Minibinder variants against a bacterial HEPN domain-containing protein

The target is a HEPN domain-containing protein from bacteria.

Target sequence: MLINGYLEKAEKKLEVAKRLLASGDYEDAISRAYYAVYHATQALLLTEGQHAETHKGVVTLFGLLFVKTGKFSKNFGKYLANLKDDRESGDYEVFTYIDEETAQAAMNEATEFIAEAKHYLEKSGFLS

Starting binder sequence: SDEDEDDEDEDEDEDELDRLEEAVDDIIDKILDALFEKFGDKFTVEDALKVYKMVKAIFKAAQ

Here is the predicted structure of the unmutated complex.
């Protein structure tokens, strides 16, 4: 089932992010943490019959359909936006400094986001 | 589980076109914020979704 497939991908990417964090590969850990949340968000969007075509579209539609509606608290919209920004900062910023503290914060946010997404999907009857 | 030993994801190869589309999404965010501010509960999430899709369709047609 497509929703389950996205959630399984999300959980797998999160596990990779944890290993990269432990090995000191902080930029790569953040990248994988973001993609874990990206896939979890696509699973959520499918419950509303929607699909995001861009990374920014994922943030916009989640905010609109899950945060504005009260299904998720505002913190989760911030986690998603922060993770997207953190990944992009590593690509093009002259002052890129992906340290352990930043990577650990990203990991914590991604873990919490995916746990809440899974809880929502289970409670709403989309996982079996 | 899936068989991804490499942890590679082909979605990471997106380029200049994706960035242009993301800039449009940023503009849409600002438009939606302004509409929610101006119209309050008269402007619904369903209305916002229609605006989002309409602007995305117009941008794609302009390409």
């Amino acid at each position: 089932m497509l929703i389950n497939g996205y959630l399984e991908k999300a959980e797998k990417k999160l596990e990779v992010a944890k290993r990269l964090l432990a090995s000191g590969d902080y930029e790569d850990a953040i990248s994988r943490a973001y993609y874990a949340v990206y896939h979890a968000t696509q699973a959520l969007l499918l419950t509303e019959g929607q699909h995001a075509e861009t990374h920014k579209g994922v943030v916009t539609l989640f905010g609109l359909l899950f945060v504005k509606t009260g299904k998720f608290s505002k913190n989760f919209g911030k986690y998603l936006a922060n993770l997207k920004d953190d990944r992009e900062s590593g690509d093009y910023e002259v002052f890129t400094y992906i340290d352990e503290e930043t990577a650990q914060a990203a990991m914590n946010e991604a873990t919490e986001f995916i746990a809440e997404a899974k809880h929502y999907l289970e409670k709403s009857g989309f996982l079996s | 589980s899936d068989e991804d030993e490499d942890d590679e994801d082909e979605d990471e190869d997106e380029d200049e076109l994706d960035r242009l589309e993301e800039a449009v999404d940023d503009i849409i965010d600002k438009i939606l914020d302004a509409l929610f501010e101006k119209f309050g509960d008269k402007f619904t999430v369903e209305d916002a979704l229609k605006v989002y899709k309409m602007v995305k369709a117009i941008f794609k047609a302009a390409q």

All structures and outcomes here are computed predictions, and none rests on a measurement.

1. Asp11Ser removes a charge from a binder loop residue that has no steady contact with the target. The model expects binding to hold, and the starting design remains the incumbent. Ser11 only grazes target His55, probably too lightly to matter.

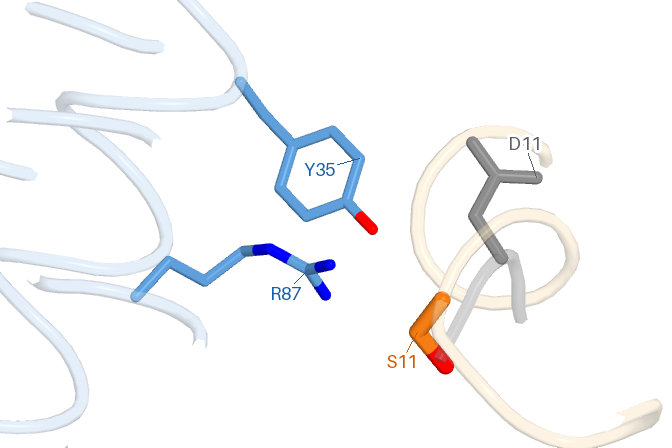
Asp11Ser, with the old binder laid onto the new pose, shows the old side chain in gray, the new one in orange, and target Tyr35 and Arg87 in blue. Each close-up shows one of several predicted models, with close polar atoms joined by dashes; a bond that most other predictions lack is treated as absent in the text.

2. Glu12Leu replaces a glutamate in binder helix 2 that rests against target Tyr35. Of the incumbent and this variant, neither is predicted to be the better binder, so the incumbent stays. The pose shifts, Leu12 finds no lasting partner, and binder Leu32 replaces Val45 against target Leu64. The Tyr35 contact appears dispensable.

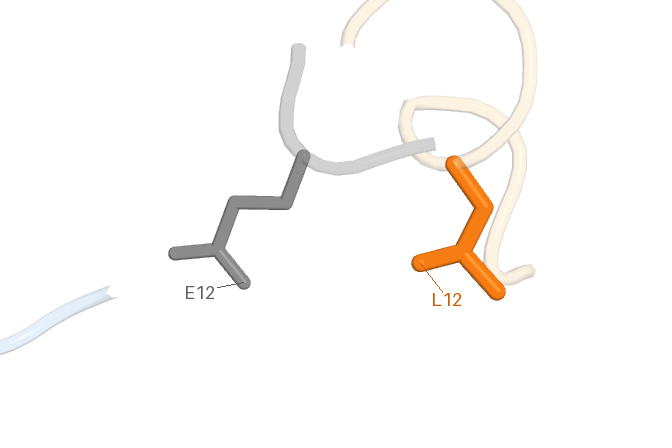
Glu12Leu is shown with the old binder laid onto the new pose and no target residue near enough to draw.

3. Glu8Gln and Asp29Asn turn two binder acids into amides. Glu8 brushes target Lys13 and Arg32, while Asp29 forms a salt bridge with target Lys56 and lies against target Thr60, hydrogen bonding to it. Against the incumbent, the pair is predicted to tie and is not kept. Gln8 skims target Lys9, Lys12 and Lys13, and binder Leu32 again replaces Val45 at target Leu64. Asn29 retains the Thr60 contacts without the salt bridge, suggesting that this charge pair contributes little.

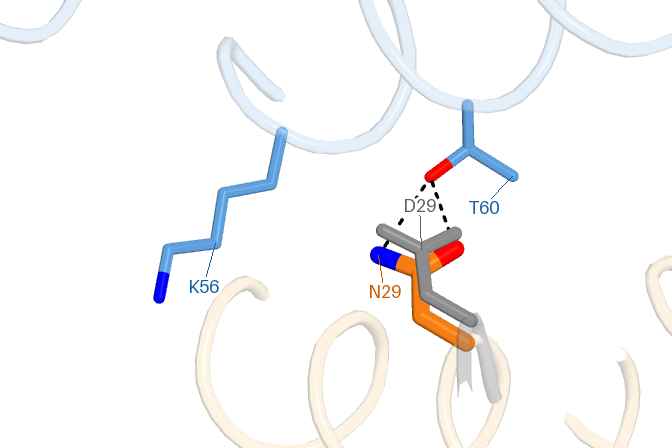
Asp29Asn is shown beside target Lys56 and Thr60.

4. Asp26Glu lengthens a helix 2 acid that lies against target Lys56 and forms a salt bridge with it. The model expects binding to rise sharply, and the variant becomes the incumbent. Glu26 still touches that lysine, without the salt bridge. Binder Asp25 now packs against target Thr54, and the binder's own Lys56 pairs with target Glu53. Binder Glu22 loses its packing with target Lys56 and its salt bridge to target Lys84, but also escapes the like charge of target Glu88. The gain may come from this rearrangement around the longer side chain.

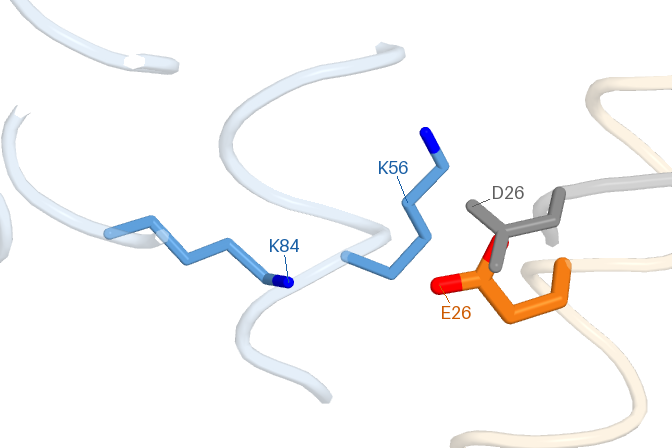
Asp26Glu is shown with target Lys56 and Lys84.

5. Asp47Gln neutralizes a residue in binder helix 3 that has no stable target partner. Neither the variant nor the incumbent is computed to bind better, and Asp47 stays. Gln47 is likewise out of contact, which may explain the tie.

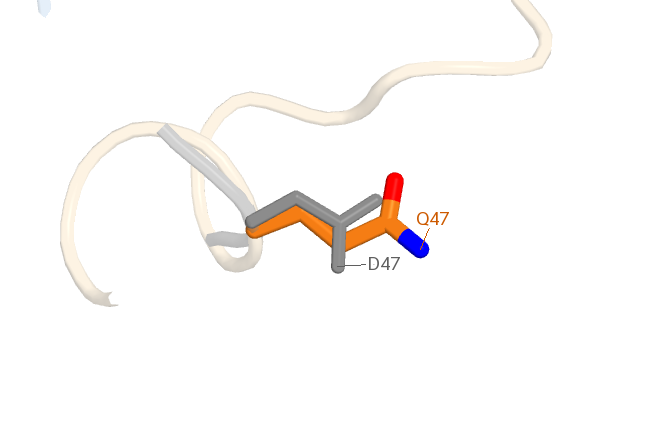
Asp47Gln is shown with no target residue close enough to draw.

6. Glu8Trp puts a large aromatic ring in binder helix 1, where the incumbent's glutamate makes no lasting target contact. The mutation likely ties on predicted binding and is set aside. The pose moves, but the tryptophan finds no target surface to settle on.

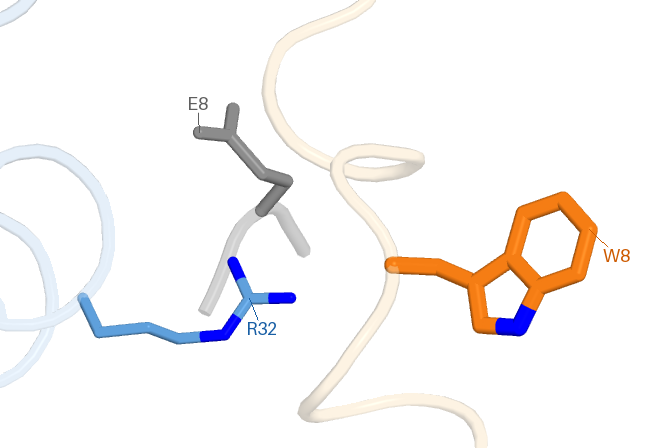
Glu8Trp is shown with target Arg32, the old binder overlaid on the new pose.

7. Glu8Gln, this time alone, removes the charge from the same unengaged glutamate. The model expects binding to hold, so the incumbent stands. The pose changes and Gln8 stays free of the target. Neither bulk nor charge seems to matter much here.

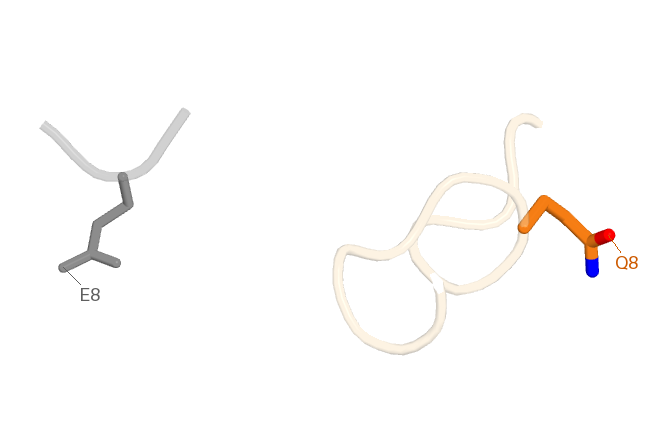
Glu8Gln is shown with the old binder overlaid on the new pose and no target residue in drawing range.

8. Glu22Tyr replaces a helix 2 glutamate that sits against target Thr54 and His55 and hydrogen bonds to the backbone of target His55 and Lys56. Of the two designs, the better predicted binder is the incumbent, by a wide margin. Tyr22 leans on target Lys56 without those backbone bonds. In the shifted pose, binder Glu10 gains a salt bridge to target Arg32, while binder Lys60 loses its bridge to target Glu53. A carboxylate is well suited to accepting hydrogen bonds from backbone amides, and a bulky phenol probably cannot reproduce that fit.

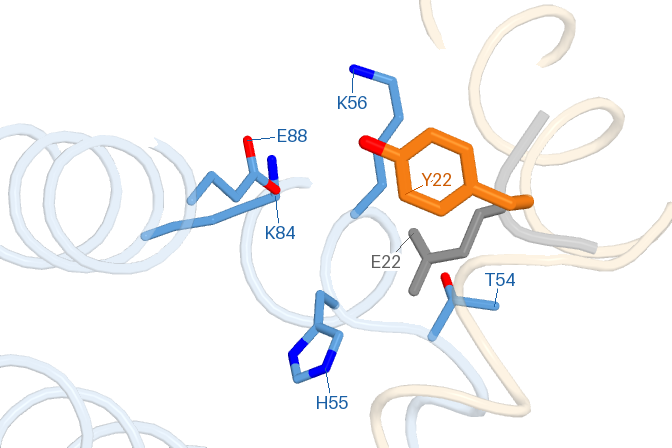
Glu22Tyr is shown among target Thr54, His55, Lys56, Lys84 and Glu88.

9. Asp7Tyr exchanges a helix 1 acid with no steady target contact for an aromatic residue. Against the incumbent, it is predicted to tie and is not carried forward. The pose shifts, but Tyr7 stays unengaged, consistent with this part of helix 1 lying outside the interface.

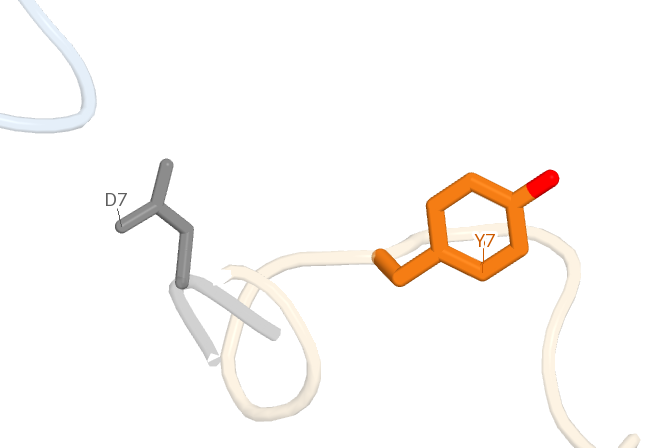
Asp7Tyr is shown with the old binder laid onto the new pose and no target residue nearby to draw.

10. Val55Ile adds a carbon to a helix 3 side chain that has no persistent contact with the target. The model expects binding to rise, and this variant, which also carries Glu26, becomes the incumbent. The pose shifts, yet Ile55 has no steady target partner either, so the contacts do not explain the gain. Better packing within the binder is one possibility.

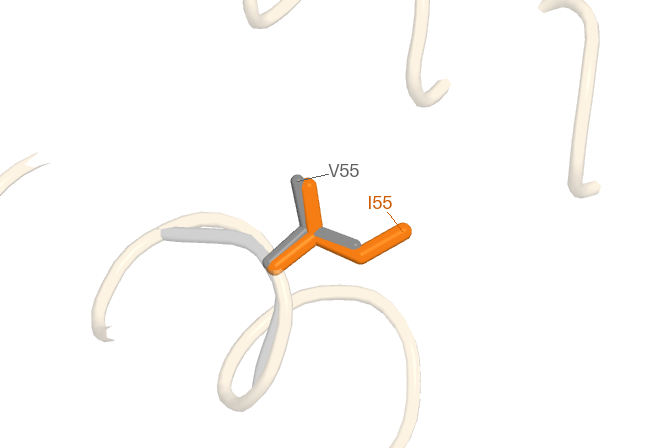
Val55Ile is shown with no target residue within drawing distance.

11. Asp25Ser shortens and neutralizes a helix 2 residue that hydrogen bonds to target Thr54 and nestles against both it and target Lys56. Of the two, the incumbent is predicted to be much the better binder. Ser25 keeps the hydrogen bond and the lysine contact but no longer packs against Thr54. As the pose moves, binder Glu22 loses its packing with target Thr54 and His55 and its bond to the His55 backbone. Asp25 may therefore help seat Glu22.

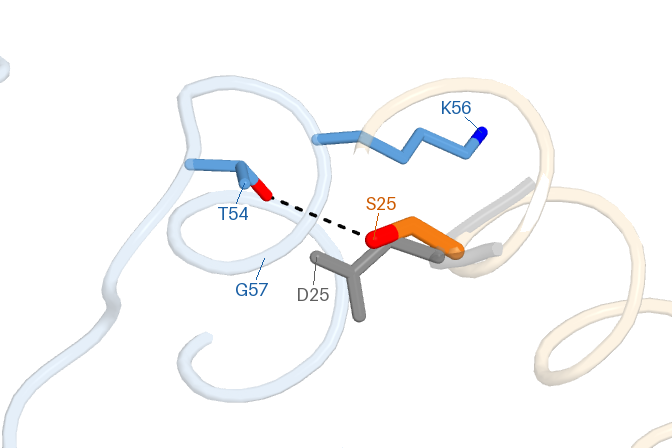
Asp25Ser is shown beside target Thr54, Lys56 and Gly57.

12. Asp47Gln returns on the incumbent that carries Ile55, where Asp47 still lacks a target partner. The predicted result is again a tie, and the mutation is left out. Gln47 remains clear of the target, and binder Val45 picks up contact with target Leu64 to no evident benefit.

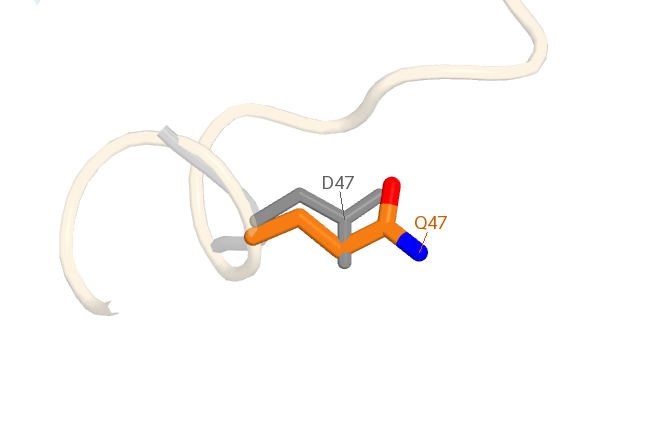
Asp47Gln is shown, again without a target residue close enough to draw.

13. Glu3Asp shortens a helix 1 acid near the binder's N terminus that has no regular target contact. The model expects binding to hold, and the incumbent is unchanged. The pose shifts, but Asp3 keeps the charge and is equally unengaged, so the target probably sees little difference.

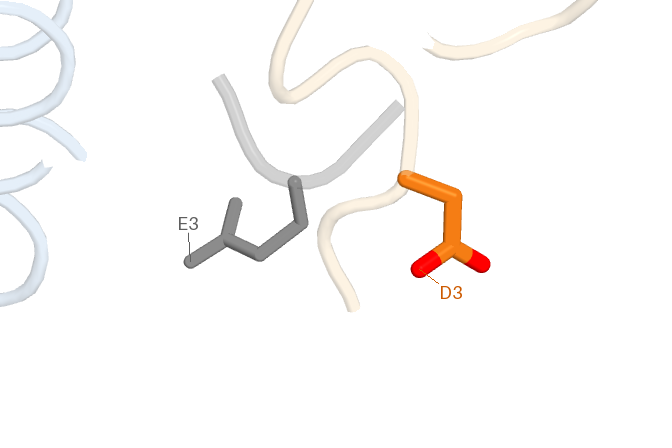
Glu3Asp is shown with the old binder overlaid on the new pose and no target residue near enough to include.

14. Asp29Ile and Lys53Tyr alter helices 2 and 3 together. Binder Asp29 touches target Lys56, forms a salt bridge with it and hydrogen bonds to target Thr60, while binder Lys53 hydrogen bonds to target Gln50. The better predicted binder is the incumbent, by far. Ile29 simply rests on Thr60, and Tyr53 both bonds to and packs against Gln50. In the altered pose, binder Glu22 packs against target Lys56 and binder Glu26 forms a salt bridge with it. Binder Leu49 moves from target Gln50 to Leu65, and binder Lys60 loses target Glu53. Helix 3 may be less well seated, but neither mutation can be blamed alone.

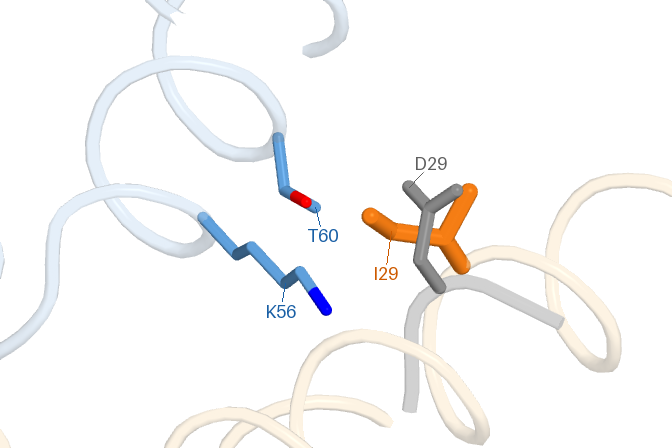
Asp29Ile is shown with target Lys56 and Thr60.

15. Phe36Trp enlarges a helix 2 ring that lies on target Leu64 and Lys68. Against the incumbent, it is predicted to lose heavily and is dropped. Trp36 touches the same residues, so the contacts leave the loss unexplained. The larger indole may fit less well against the leucine and the lysine's hydrocarbon stem.

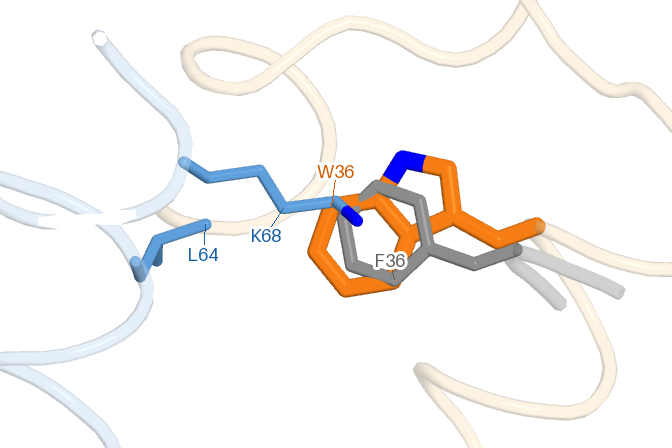
Phe36Trp is shown against target Leu64 and Lys68.

16. Leu17Ala and Asp29Ser shrink two helix 2 side chains. Leu17 has no steady target contact, whereas Asp29 packs and pairs with target Lys56 and hydrogen bonds to target Thr60. The model expects binding to rise, and both mutations enter the incumbent. The pose shifts, with Ala17 out of contact and Ser29 only brushing Lys56 and Thr60. As in variant 3, the salt bridge appears expendable, but the contacts do not account for the gain, and neither mutation is tested alone.

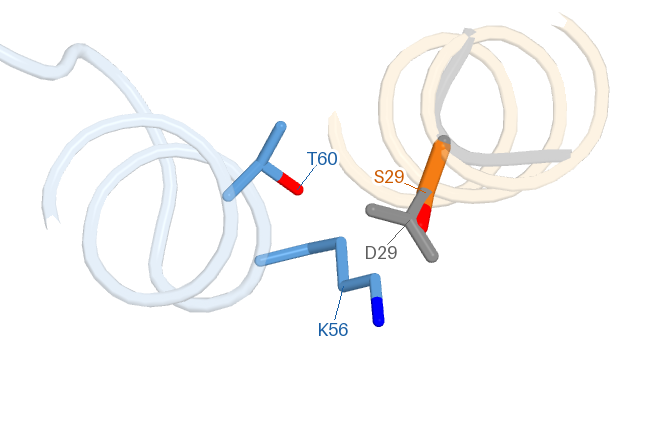
Asp29Ser is shown next to target Lys56 and Thr60.

17. Asp25Gln puts a longer, neutral amide in place of the aspartate that bonds to target Thr54 and packs against it and target Lys56. Of the two, the incumbent is computed to bind far better. Gln25 leaves Thr54, lies against target Lys56 and Gly57, and hydrogen bonds to target Thr60. The pose moves, bringing binder Glu21 onto Thr54 and taking binder Glu26 off target Lys56. Binder Glu22 loses its packing with target Thr54 and His55 and nears the like charge of target Glu88. As with serine, replacing Asp25 seems to unseat Glu22.

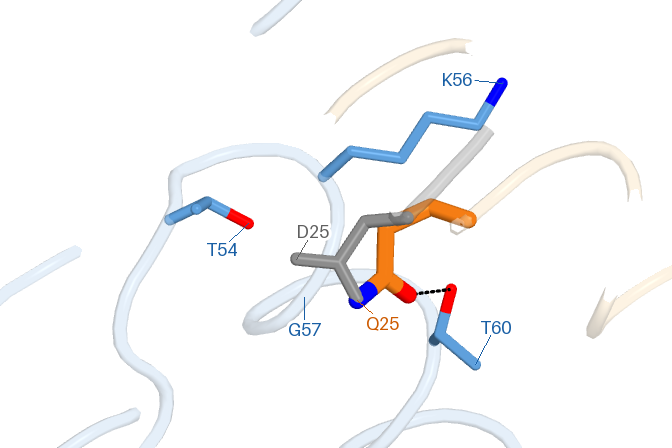
Asp25Gln is shown among target Thr54, Lys56, Gly57 and Thr60.

18. Phe59Tyr adds a hydroxyl to a helix 3 ring with no lasting target contact. Against the incumbent, it is expected to tie and is not kept. The pose shifts and binder Glu21 meets target Thr54, but Tyr59 stays off the target, which presumably limits its effect.

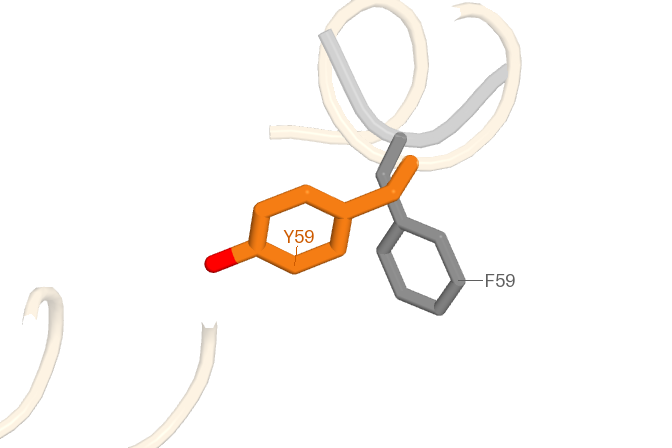
Phe59Tyr is shown with no target residue close enough to appear.

The best design overall is variant 16, which carries Leu17Ala, Asp26Glu, Asp29Ser and Val55Ile and is predicted to bind far better than the start.

Final binder sequence: SDEDEDDEDEDEDEDEADRLEEAVDEIISKILDALFEKFGDKFTVEDALKVYKMIKAIFKAAQ

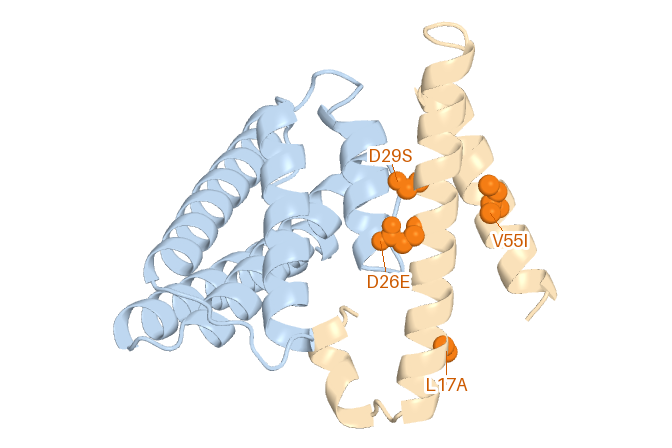
The final complex is shown with the target in pale blue, the binder in pale orange, and the side chains that differ from the start as orange spheres.

The predictions favor acids of particular lengths on binder helix 2, facing target Thr54, His55 and Lys56. Glu22 accepts backbone hydrogen bonds, Asp25 bonds to and packs against Thr54, and position 26 does much better with glutamate than aspartate beside the lysine.

Alongside this polar cluster, the favored design covers a largely hydrophobic patch. Binder Phe36, Val45 and Ala48 gather around target Leu64, and binder Tyr52 lies on target Thr60 and Leu61. Binder Leu49 and Lys53 meet target Gln50, while binder Lys56 and Lys60 supply positive charge to target Glu53. Of these positions, only 36 is varied alone, and there phenylalanine is preferred to tryptophan. The predictions also favor isoleucine at binder position 55, and alanine at 17 together with serine at 29, although none has a firm target contact.

They argue against tyrosine at 22, serine or glutamine at 25, tryptophan at 36, and isoleucine at 29 combined with tyrosine at 53. The mutations tried in the binder's acidic N-terminal stretch and at positions 47 and 59 leave predicted binding about the same.